Researcher: A loop tyrosine stands out at this site on the target, eukaryotic NADH dehydrogenase [ubiquinone] 1 beta subcomplex subunit 7.

The target sequence is: MAAEGTSKPMIATREEMVEAKVPLAYRDQCAHLLIPLNKCRQAEKYLPWKCEDERHTYEKCEYELVMERMLQMQKLKQSNKQPQQQIPLIPKTANA

The starting minibinder, of 81 residues, is: MKIIIYNKKGEKIEKEMDEDIKDFLLALSIIAESKSLEEAIEKFKRFARGHRYFKKFNPEEVAEVLYELLKNGEIYYKIVN

Predicted structure:
Amino acid sequence: MAAEGTSKPMIATREEMVEAKVPLAYRDQCAHLLIPLNKCRQAEKYLPWKCEDERHTYEKCEYELVMERMLQMQKLKQSNKQPQQQIPLIPKTANA
Amino acid sequence: MKIIIYNKKGEKIEKEMDEDIKDFLLALSIIAESKSLEEAIEKFKRFARGHRYFKKFNPEEVAEVLYELLKNGEIYYKIVN
């Protein structure tokens, strides 16, 4: 895994995410942790107080992605470089 | 505000109400009103798009699990002051 200052790699494969029926908006660098959370939720009947370890691990990963994105934006502002937007991208849902 | 959740064995859990529990209870209410699994799936798909607890899961799978849970009388709940 790369250092904190670089983008996290995709760990879950496309096949794994399709088989686990991960929604498209949640197929990100944390999807490998969402898959076991989904399995736990099904086994525990989606009761919200169950699966706390799986939930915490997944939410920590998502929080770290948000933090990395914010730090990268601050670095771009300090370097006077701005991201170029030529083609609109499909927005990724940020909340977990 | 607190909620007491029971299973059919009489076991109970008392929890402080939070956003996830509110979403879960609302989902149970919608599915309980459904006359068939097919109706429950359709209603839940619309519901899940607006509720964060369920957005990351496959809505057909969630609806199937919750429908069976309610149909078998495996859970009920009581809200307390």

How do they meet?

Modeller: That tyrosine, Tyr46, touches binder Phe24, Tyr53, Phe57, Val62 and Val65. The binder's strands lie against target Trp49, while its loop lysines, Lys55 and Lys56, reach target Tyr26. All structures and outcomes here are predictions, with no experimental measurements behind them.

Researcher: What is the expected binding outcome of the first trial, F24V with V62I?

Modeller: Probably greatly diminished binding. In the baseline, Phe24 on the binder's first helix lies against target Tyr46, Leu47 and Pro48, and Val62 on its third helix also meets Tyr46. The mutant cannot be placed reliably on the target. Losing the large ring is a plausible cause, but the mutations are not separated.

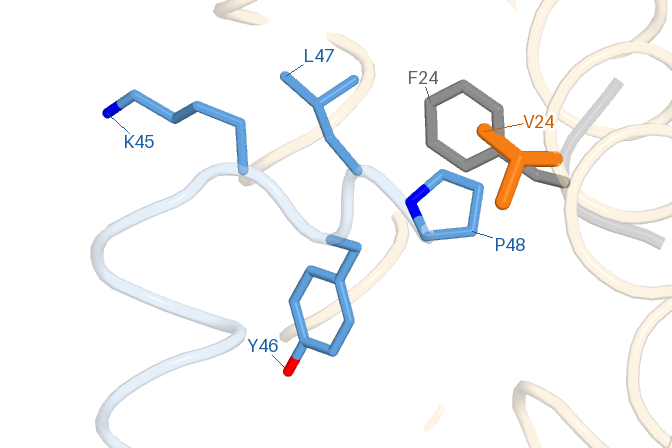
F24V is shown near target Lys45, Tyr46, Leu47 and Pro48, with the old side chain gray, the new one orange and target residues blue. These views use one predicted model apiece and draw its polar contacts as dashes; a bond that most other predictions lack is treated as absent in the text.

Researcher: Is the version with K56Q and L69F a better binder than the baseline?

Modeller: No, it is predicted to be poorer. Binder Gln56 keeps target Tyr26 and hydrogen-bonds to Arg41, but gives up Leu34. Binder Phe69 rests on target Lys45 as the leucine does. Meanwhile, binder Tyr53 loses its hold on target Tyr46 and Pro48, so the cost may be partly indirect.

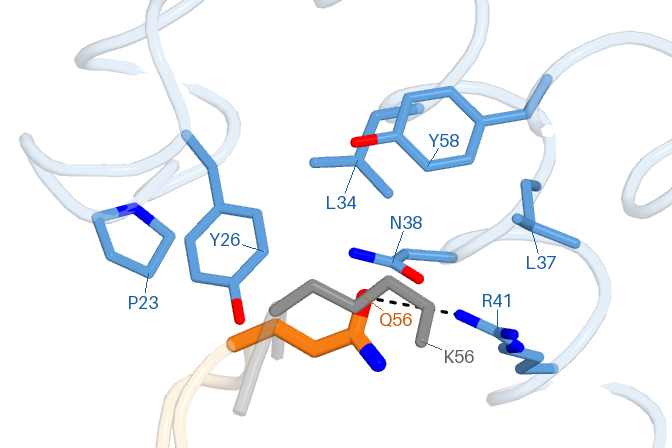
K56Q is shown with target Tyr26, Leu34 and Arg41.

Researcher: How does I13E look for binding?

Modeller: Promising: predicted binding improves. Ile13, on the binder's second strand, simply leans on target Trp49. Glutamate hydrogen-bonds to that tryptophan and forms a salt bridge with target Lys50. An acid can pair with both an indole NH and a lysine's charge, which may help here. I13E joins the baseline.

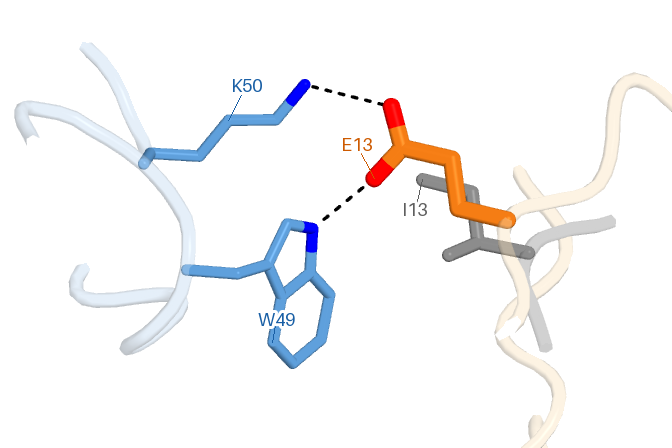
I13E appears beside target Trp49 and Lys50.

Researcher: Does I21F with K55R impair binding?

Modeller: Yes, modelled binding is impaired. Ile21, on the binder's first helix, touches target Pro48 and Trp49, whereas phenylalanine keeps only Trp49, and binder Asp20 also leaves Pro48. Binder Arg55 meets target Tyr26 as the lysine does. The bulky ring may fit poorly beside the proline, though it is not tested alone.

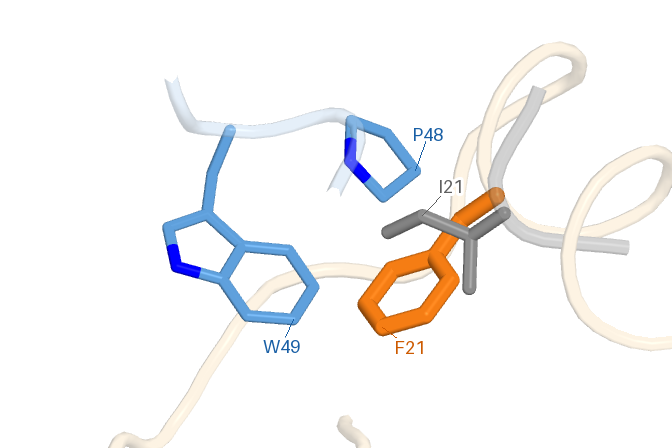
I21F is drawn with target Pro48 and Trp49.

Researcher: What outcome is expected from K15M with K56E?

Modeller: Probably much weaker binding. In the baseline, binder Lys15 lies on target Trp49, and binder Lys56 on target Tyr26 and Leu34. The pair removes one positive charge and reverses another, but no dependable bound arrangement emerges, so the contacts cannot say which matters.

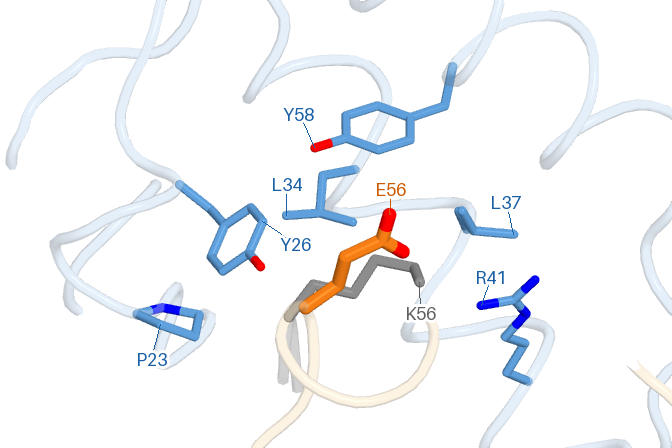
K56E is shown with target Tyr26, Leu34 and Tyr58.

Researcher: Is the F24Y version better than the baseline?

Modeller: No, they are predicted to be on par. Binder Tyr24 preserves the ring's contacts with target Tyr46, Leu47 and Pro48 and adds a hydrogen bond to the Lys45 backbone. That bond may only repay the cost of taking the hydroxyl out of water. Phenylalanine stays.

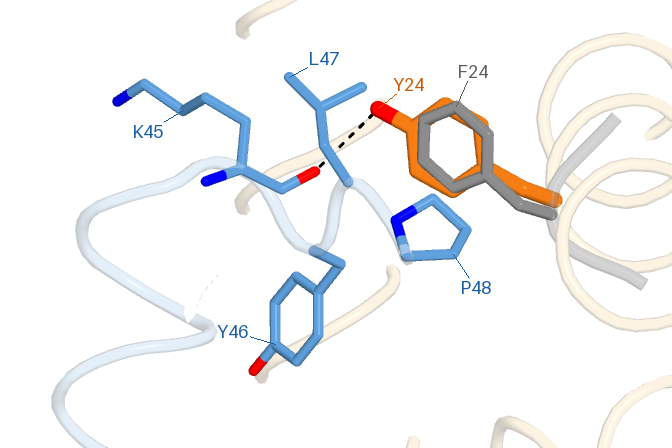
F24Y appears beside the target loop from Lys45 to Pro48.

Researcher: How does K55R with F57M look?

Modeller: Promising: computed binding improves, and both mutations enter the baseline. In the binder's loop, Met57 keeps phenylalanine's contacts with target Arg41 and Tyr46 but drops Asn38. Binder Arg55 only grazes target Pro23 and Tyr26, where lysine rests against Tyr26. The backbone of binder Lys56 gains a hydrogen bond to target Asn38, while binder Tyr53 leaves target Arg41 and binder Glu61 loses its hydrogen bond to target Gln42. Flexible methionine may let the loop resettle, but neither mutation can take sole credit.

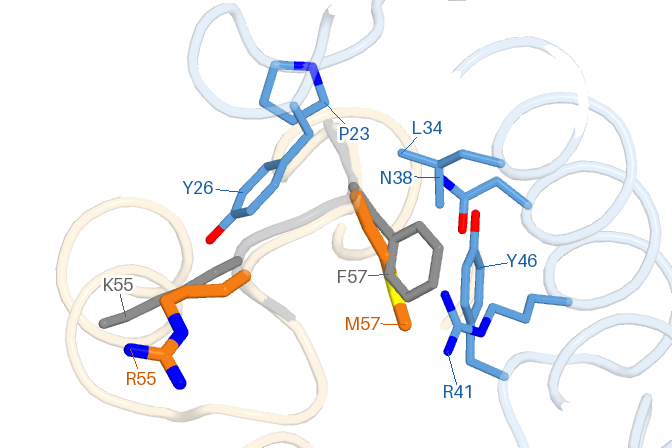
F57M and K55R are shown with target Pro23, Tyr26, Asn38, Arg41 and Tyr46.

Researcher: Does K15R with F24Y impair binding?

Modeller: No, predicted binding is left intact. Binder Arg15 lies on target Trp49 as lysine does, and binder Tyr24 again keeps the ring contacts while bonding to the backbone of target Lys45. Both are conservative changes, and neither is kept.

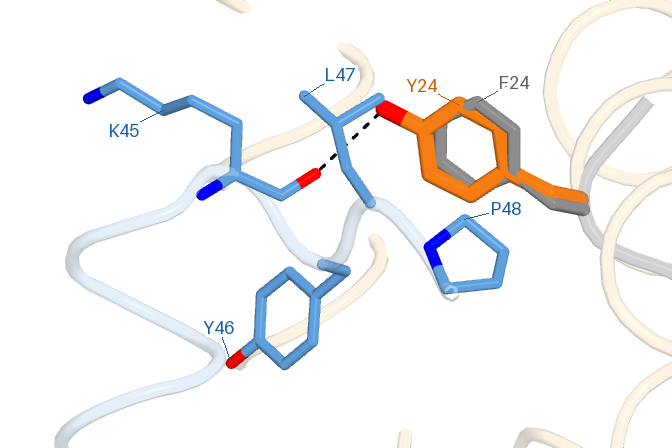
F24Y is drawn with target Lys45, Tyr46, Leu47 and Pro48.

Researcher: What is the expected outcome of K15R with H51L?

Modeller: Probably about the same binding, so the baseline stands. Binder Arg15 stays on target Trp49 and here adds a salt bridge to Glu52. Binder loop position 51 has no lasting contact with the target as either histidine or leucine.

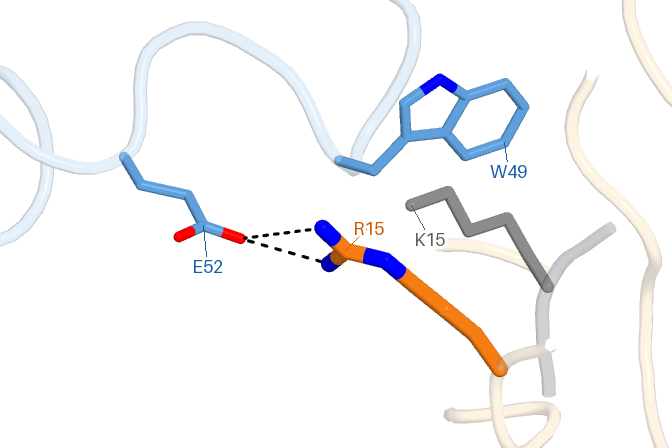
K15R appears with target Trp49 and Glu52.

Researcher: Does K15R alone make a better binder?

Modeller: No, the predictions put it level with the baseline. The bridge to target Glu52 forms again, and binder Tyr76 reaches target Leu47, but binder Glu13 loses target Trp49 and Lys50. Gains and losses may cancel, and the binder keeps Lys15.

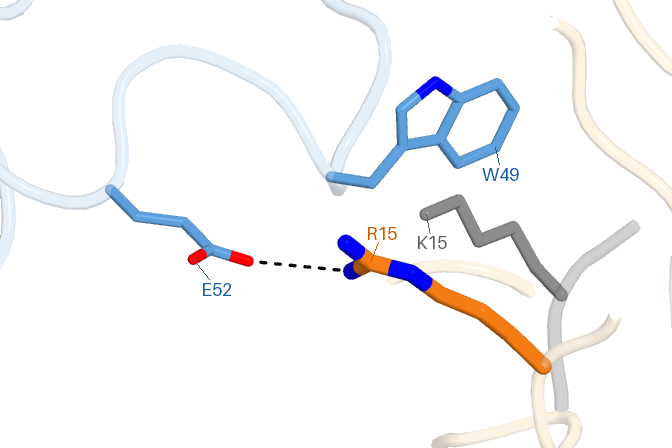
K15R is shown beside target Trp49 and Glu52.

Researcher: How does K56Q with N58H look for binding?

Modeller: Poor; modelled binding deteriorates. Binder Gln56 keeps target Tyr26, Leu34 and Asn38 and bonds to Arg41, but lacks the contact lysine now makes with target Tyr58. Binder His58 touches target Lys21 as asparagine does. As in the earlier K56Q trial, binder Tyr53 loses packing against target Tyr46, which casts suspicion on the glutamine without isolating it.

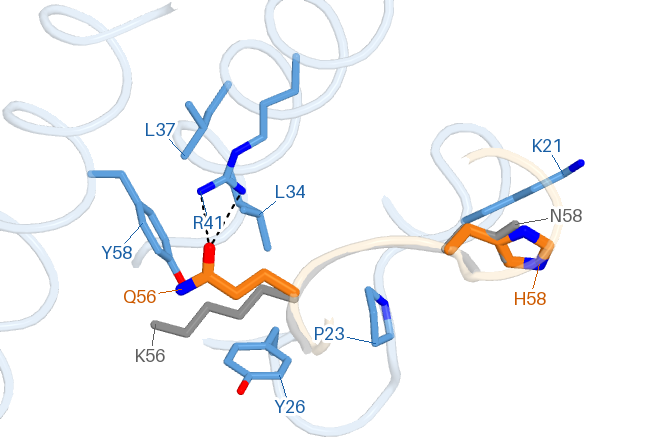
K56Q and N58H are drawn with target Lys21, Tyr26, Leu34, Arg41 and Tyr58.

Researcher: Does E61D impair binding?

Modeller: No, binding is expected to hold. On the binder's third helix, aspartate makes the same salt bridge to target Lys21 as glutamate, suggesting that the shorter acid reaches well enough. The baseline retains Glu61.

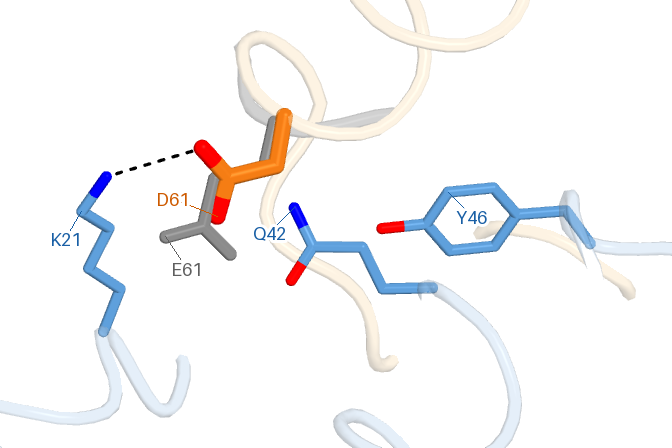
E61D appears with target Lys21, Gln42 and Tyr46.

Researcher: What outcome is expected from D20E with Y53R?

Modeller: Probably a large drop in binding. Binder Glu20 keeps target Pro48 and gains a salt bridge to the target's Arg55. But binder Arg53 finds no stable contact, where tyrosine lies against target Tyr46 and Pro48 and bonds to the Tyr46 backbone. Binder Ile21 also leaves target Trp49, and binder Phe24 leaves Tyr46. The new bridge apparently cannot offset a loosened core.

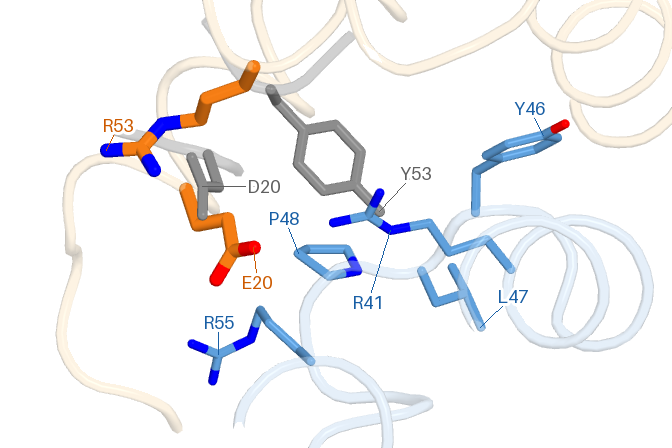
D20E and Y53R are shown with target Tyr46, Pro48 and Arg55.

Researcher: Is the Y53Q version better than the baseline?

Modeller: No, it is computed to be a poorer binder. Glutamine only brushes target Pro48, losing tyrosine's packing and backbone hydrogen bond at target Tyr46, and binder Asp20 slips off Pro48. A polar side chain alone seems unable to replace a rigid ring that both covers the loop and presents a hydroxyl.

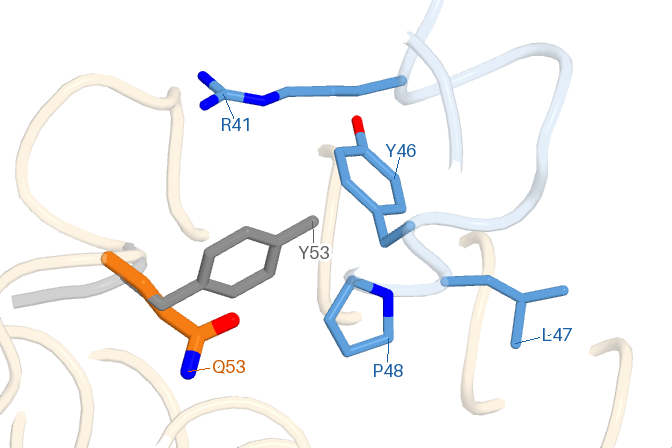
Y53Q is drawn with target Arg41, Tyr46, Leu47 and Pro48.

Researcher: How does N58L with E61G look?

Modeller: Poor; predicted binding declines. Binder Leu58 still touches target Lys21, but binder Gly61 loses the salt bridge to that lysine and scarcely reaches target Tyr46. The missing charge or glycine's tendency to weaken helices could be responsible, though the leucine may contribute.

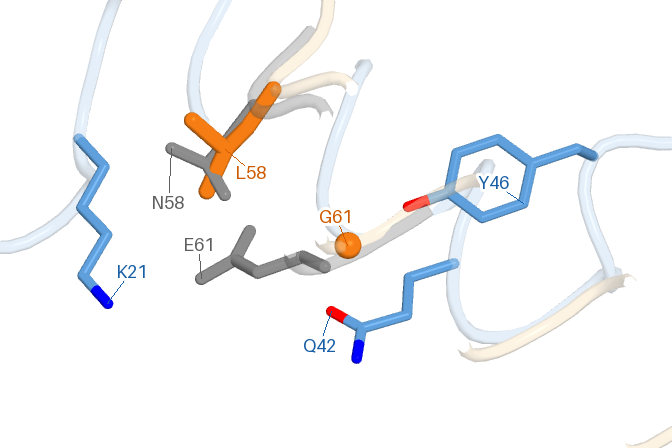
E61G and N58L appear with target Lys21, Gln42 and Tyr46.

Researcher: Does K56F impair binding?

Modeller: Yes, it is predicted to. Yet binder Phe56 keeps lysine's contacts with target Tyr26, Leu34 and Tyr58 and its backbone bond to Asn38, and the backbone of binder Arg55 gains a hydrogen bond to Tyr26. The contacts do not explain the decline; lysine's charge or flexibility may matter.

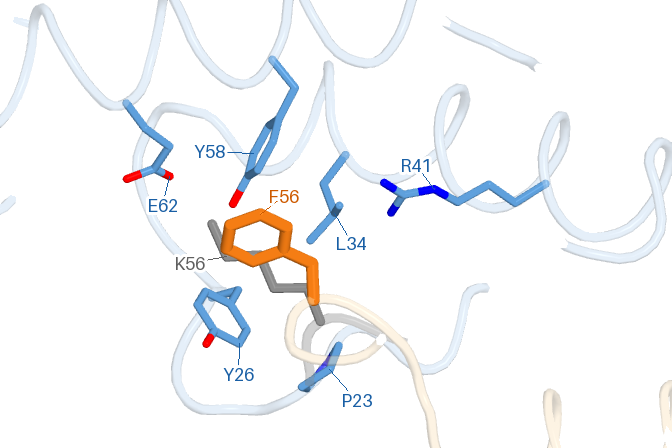
K56F is shown with target Tyr26, Leu34, Tyr58 and Glu62.

Researcher: What is the expected outcome of E13T?

Modeller: Probably little change in binding, and the binder keeps Glu13. Threonine only skims target Trp49, giving up the hydrogen bond there and the salt bridge to target Lys50. Those bonds may therefore not be why I13E helps; replacing isoleucine with something polar could be enough.

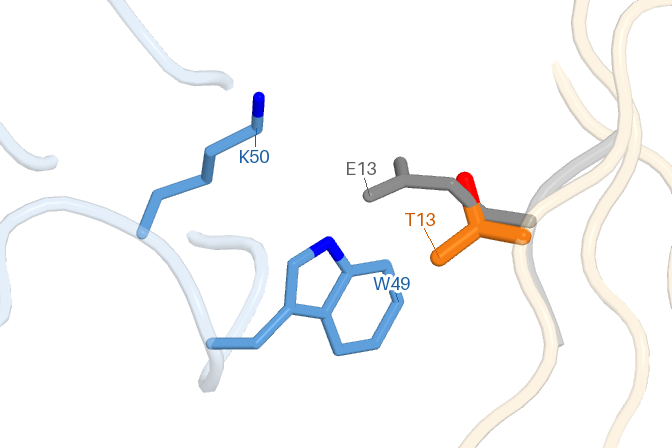
E13T is drawn beside target Trp49 and Lys50.

Researcher: Is the F24N version a better binder?

Modeller: No, it is predicted to be far poorer. Binder Asn24 keeps target Pro48 and hydrogen-bonds to the Tyr46 backbone, but loses the ring's packing against Tyr46 and Leu47. Binder Ile21 leaves target Pro48 and binder Tyr53 leaves target Tyr46, although binder Arg55 gains a hydrogen bond to target Tyr26. The ring seems to support its neighbours' contacts as well as its own.

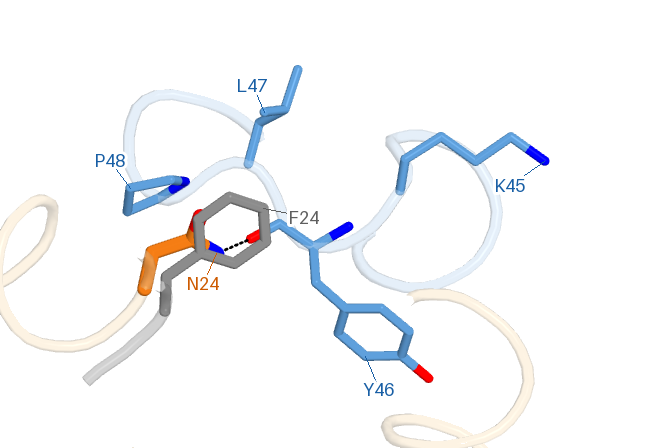
F24N appears with target Lys45, Tyr46, Leu47 and Pro48.

Researcher: How does F24Y alone look on the present baseline?

Modeller: Unremarkable, with modelled binding about the same, so it is not adopted. The ring still covers target Tyr46, Leu47 and Pro48, and the added hydrogen bond to the Lys45 backbone again brings no clear benefit.

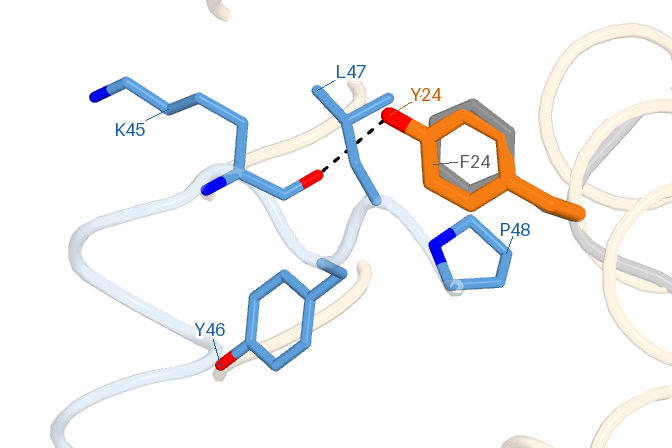
F24Y is shown against the target loop from Lys45 to Pro48.

Researcher: Which design comes out best overall?

Modeller: The one carrying I13E, K55R and F57M. It is predicted to bind far better than the starting design, and its interface is modelled with confidence.

Its sequence is: MKIIIYNKKGEKEEKEMDEDIKDFLLALSIIAESKSLEEAIEKFKRFARGHRYFRKMNPEEVAEVLYELLKNGEIYYKIVN

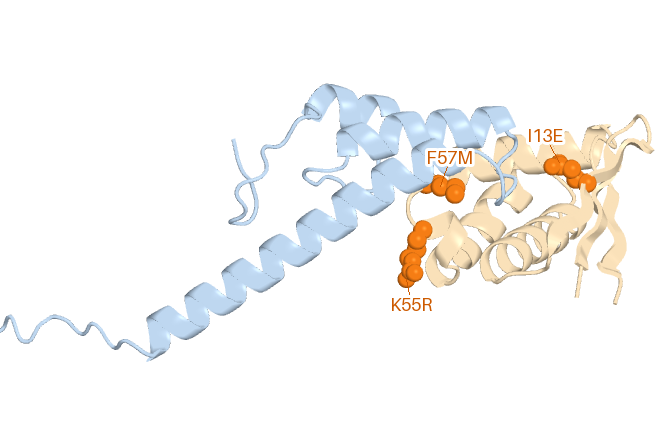
The whole final complex is shown with the target pale blue, the binder pale orange and the side chains of I13E, K55R and F57M as orange spheres.

Researcher: What does this target want from a binder?

Modeller: Above all, the predictions favor aromatic cover for the target loop around Tyr46 and Pro48: phenylalanine or tyrosine at binder position 24, and tyrosine at 53. Binder Ile21, Val62, Val65 and Leu69 supply aliphatic packing along that loop, though they are not tested individually.

Elsewhere on the binder, they favor lysine at 56, lying against target Tyr26, Leu34 and Tyr58, and the binder's Arg55 and Met57 as a pair. Binder position 13, beside target Trp49, does well with polar glutamate or threonine. Binder position 15 accepts lysine or arginine, and 61 accepts either acid opposite target Lys21.

They disfavor trading the binder's rings at 24 and 53 for the smaller or non-aromatic side chains tried, and every trial replacing binder Lys56 fares worse. Phenylalanine at binder position 21 and glycine at 61 are suspect, though each appears only in a pair. An extra hydrogen bond or salt bridge does not reliably improve predicted binding, especially when packing around target Tyr46 is lost.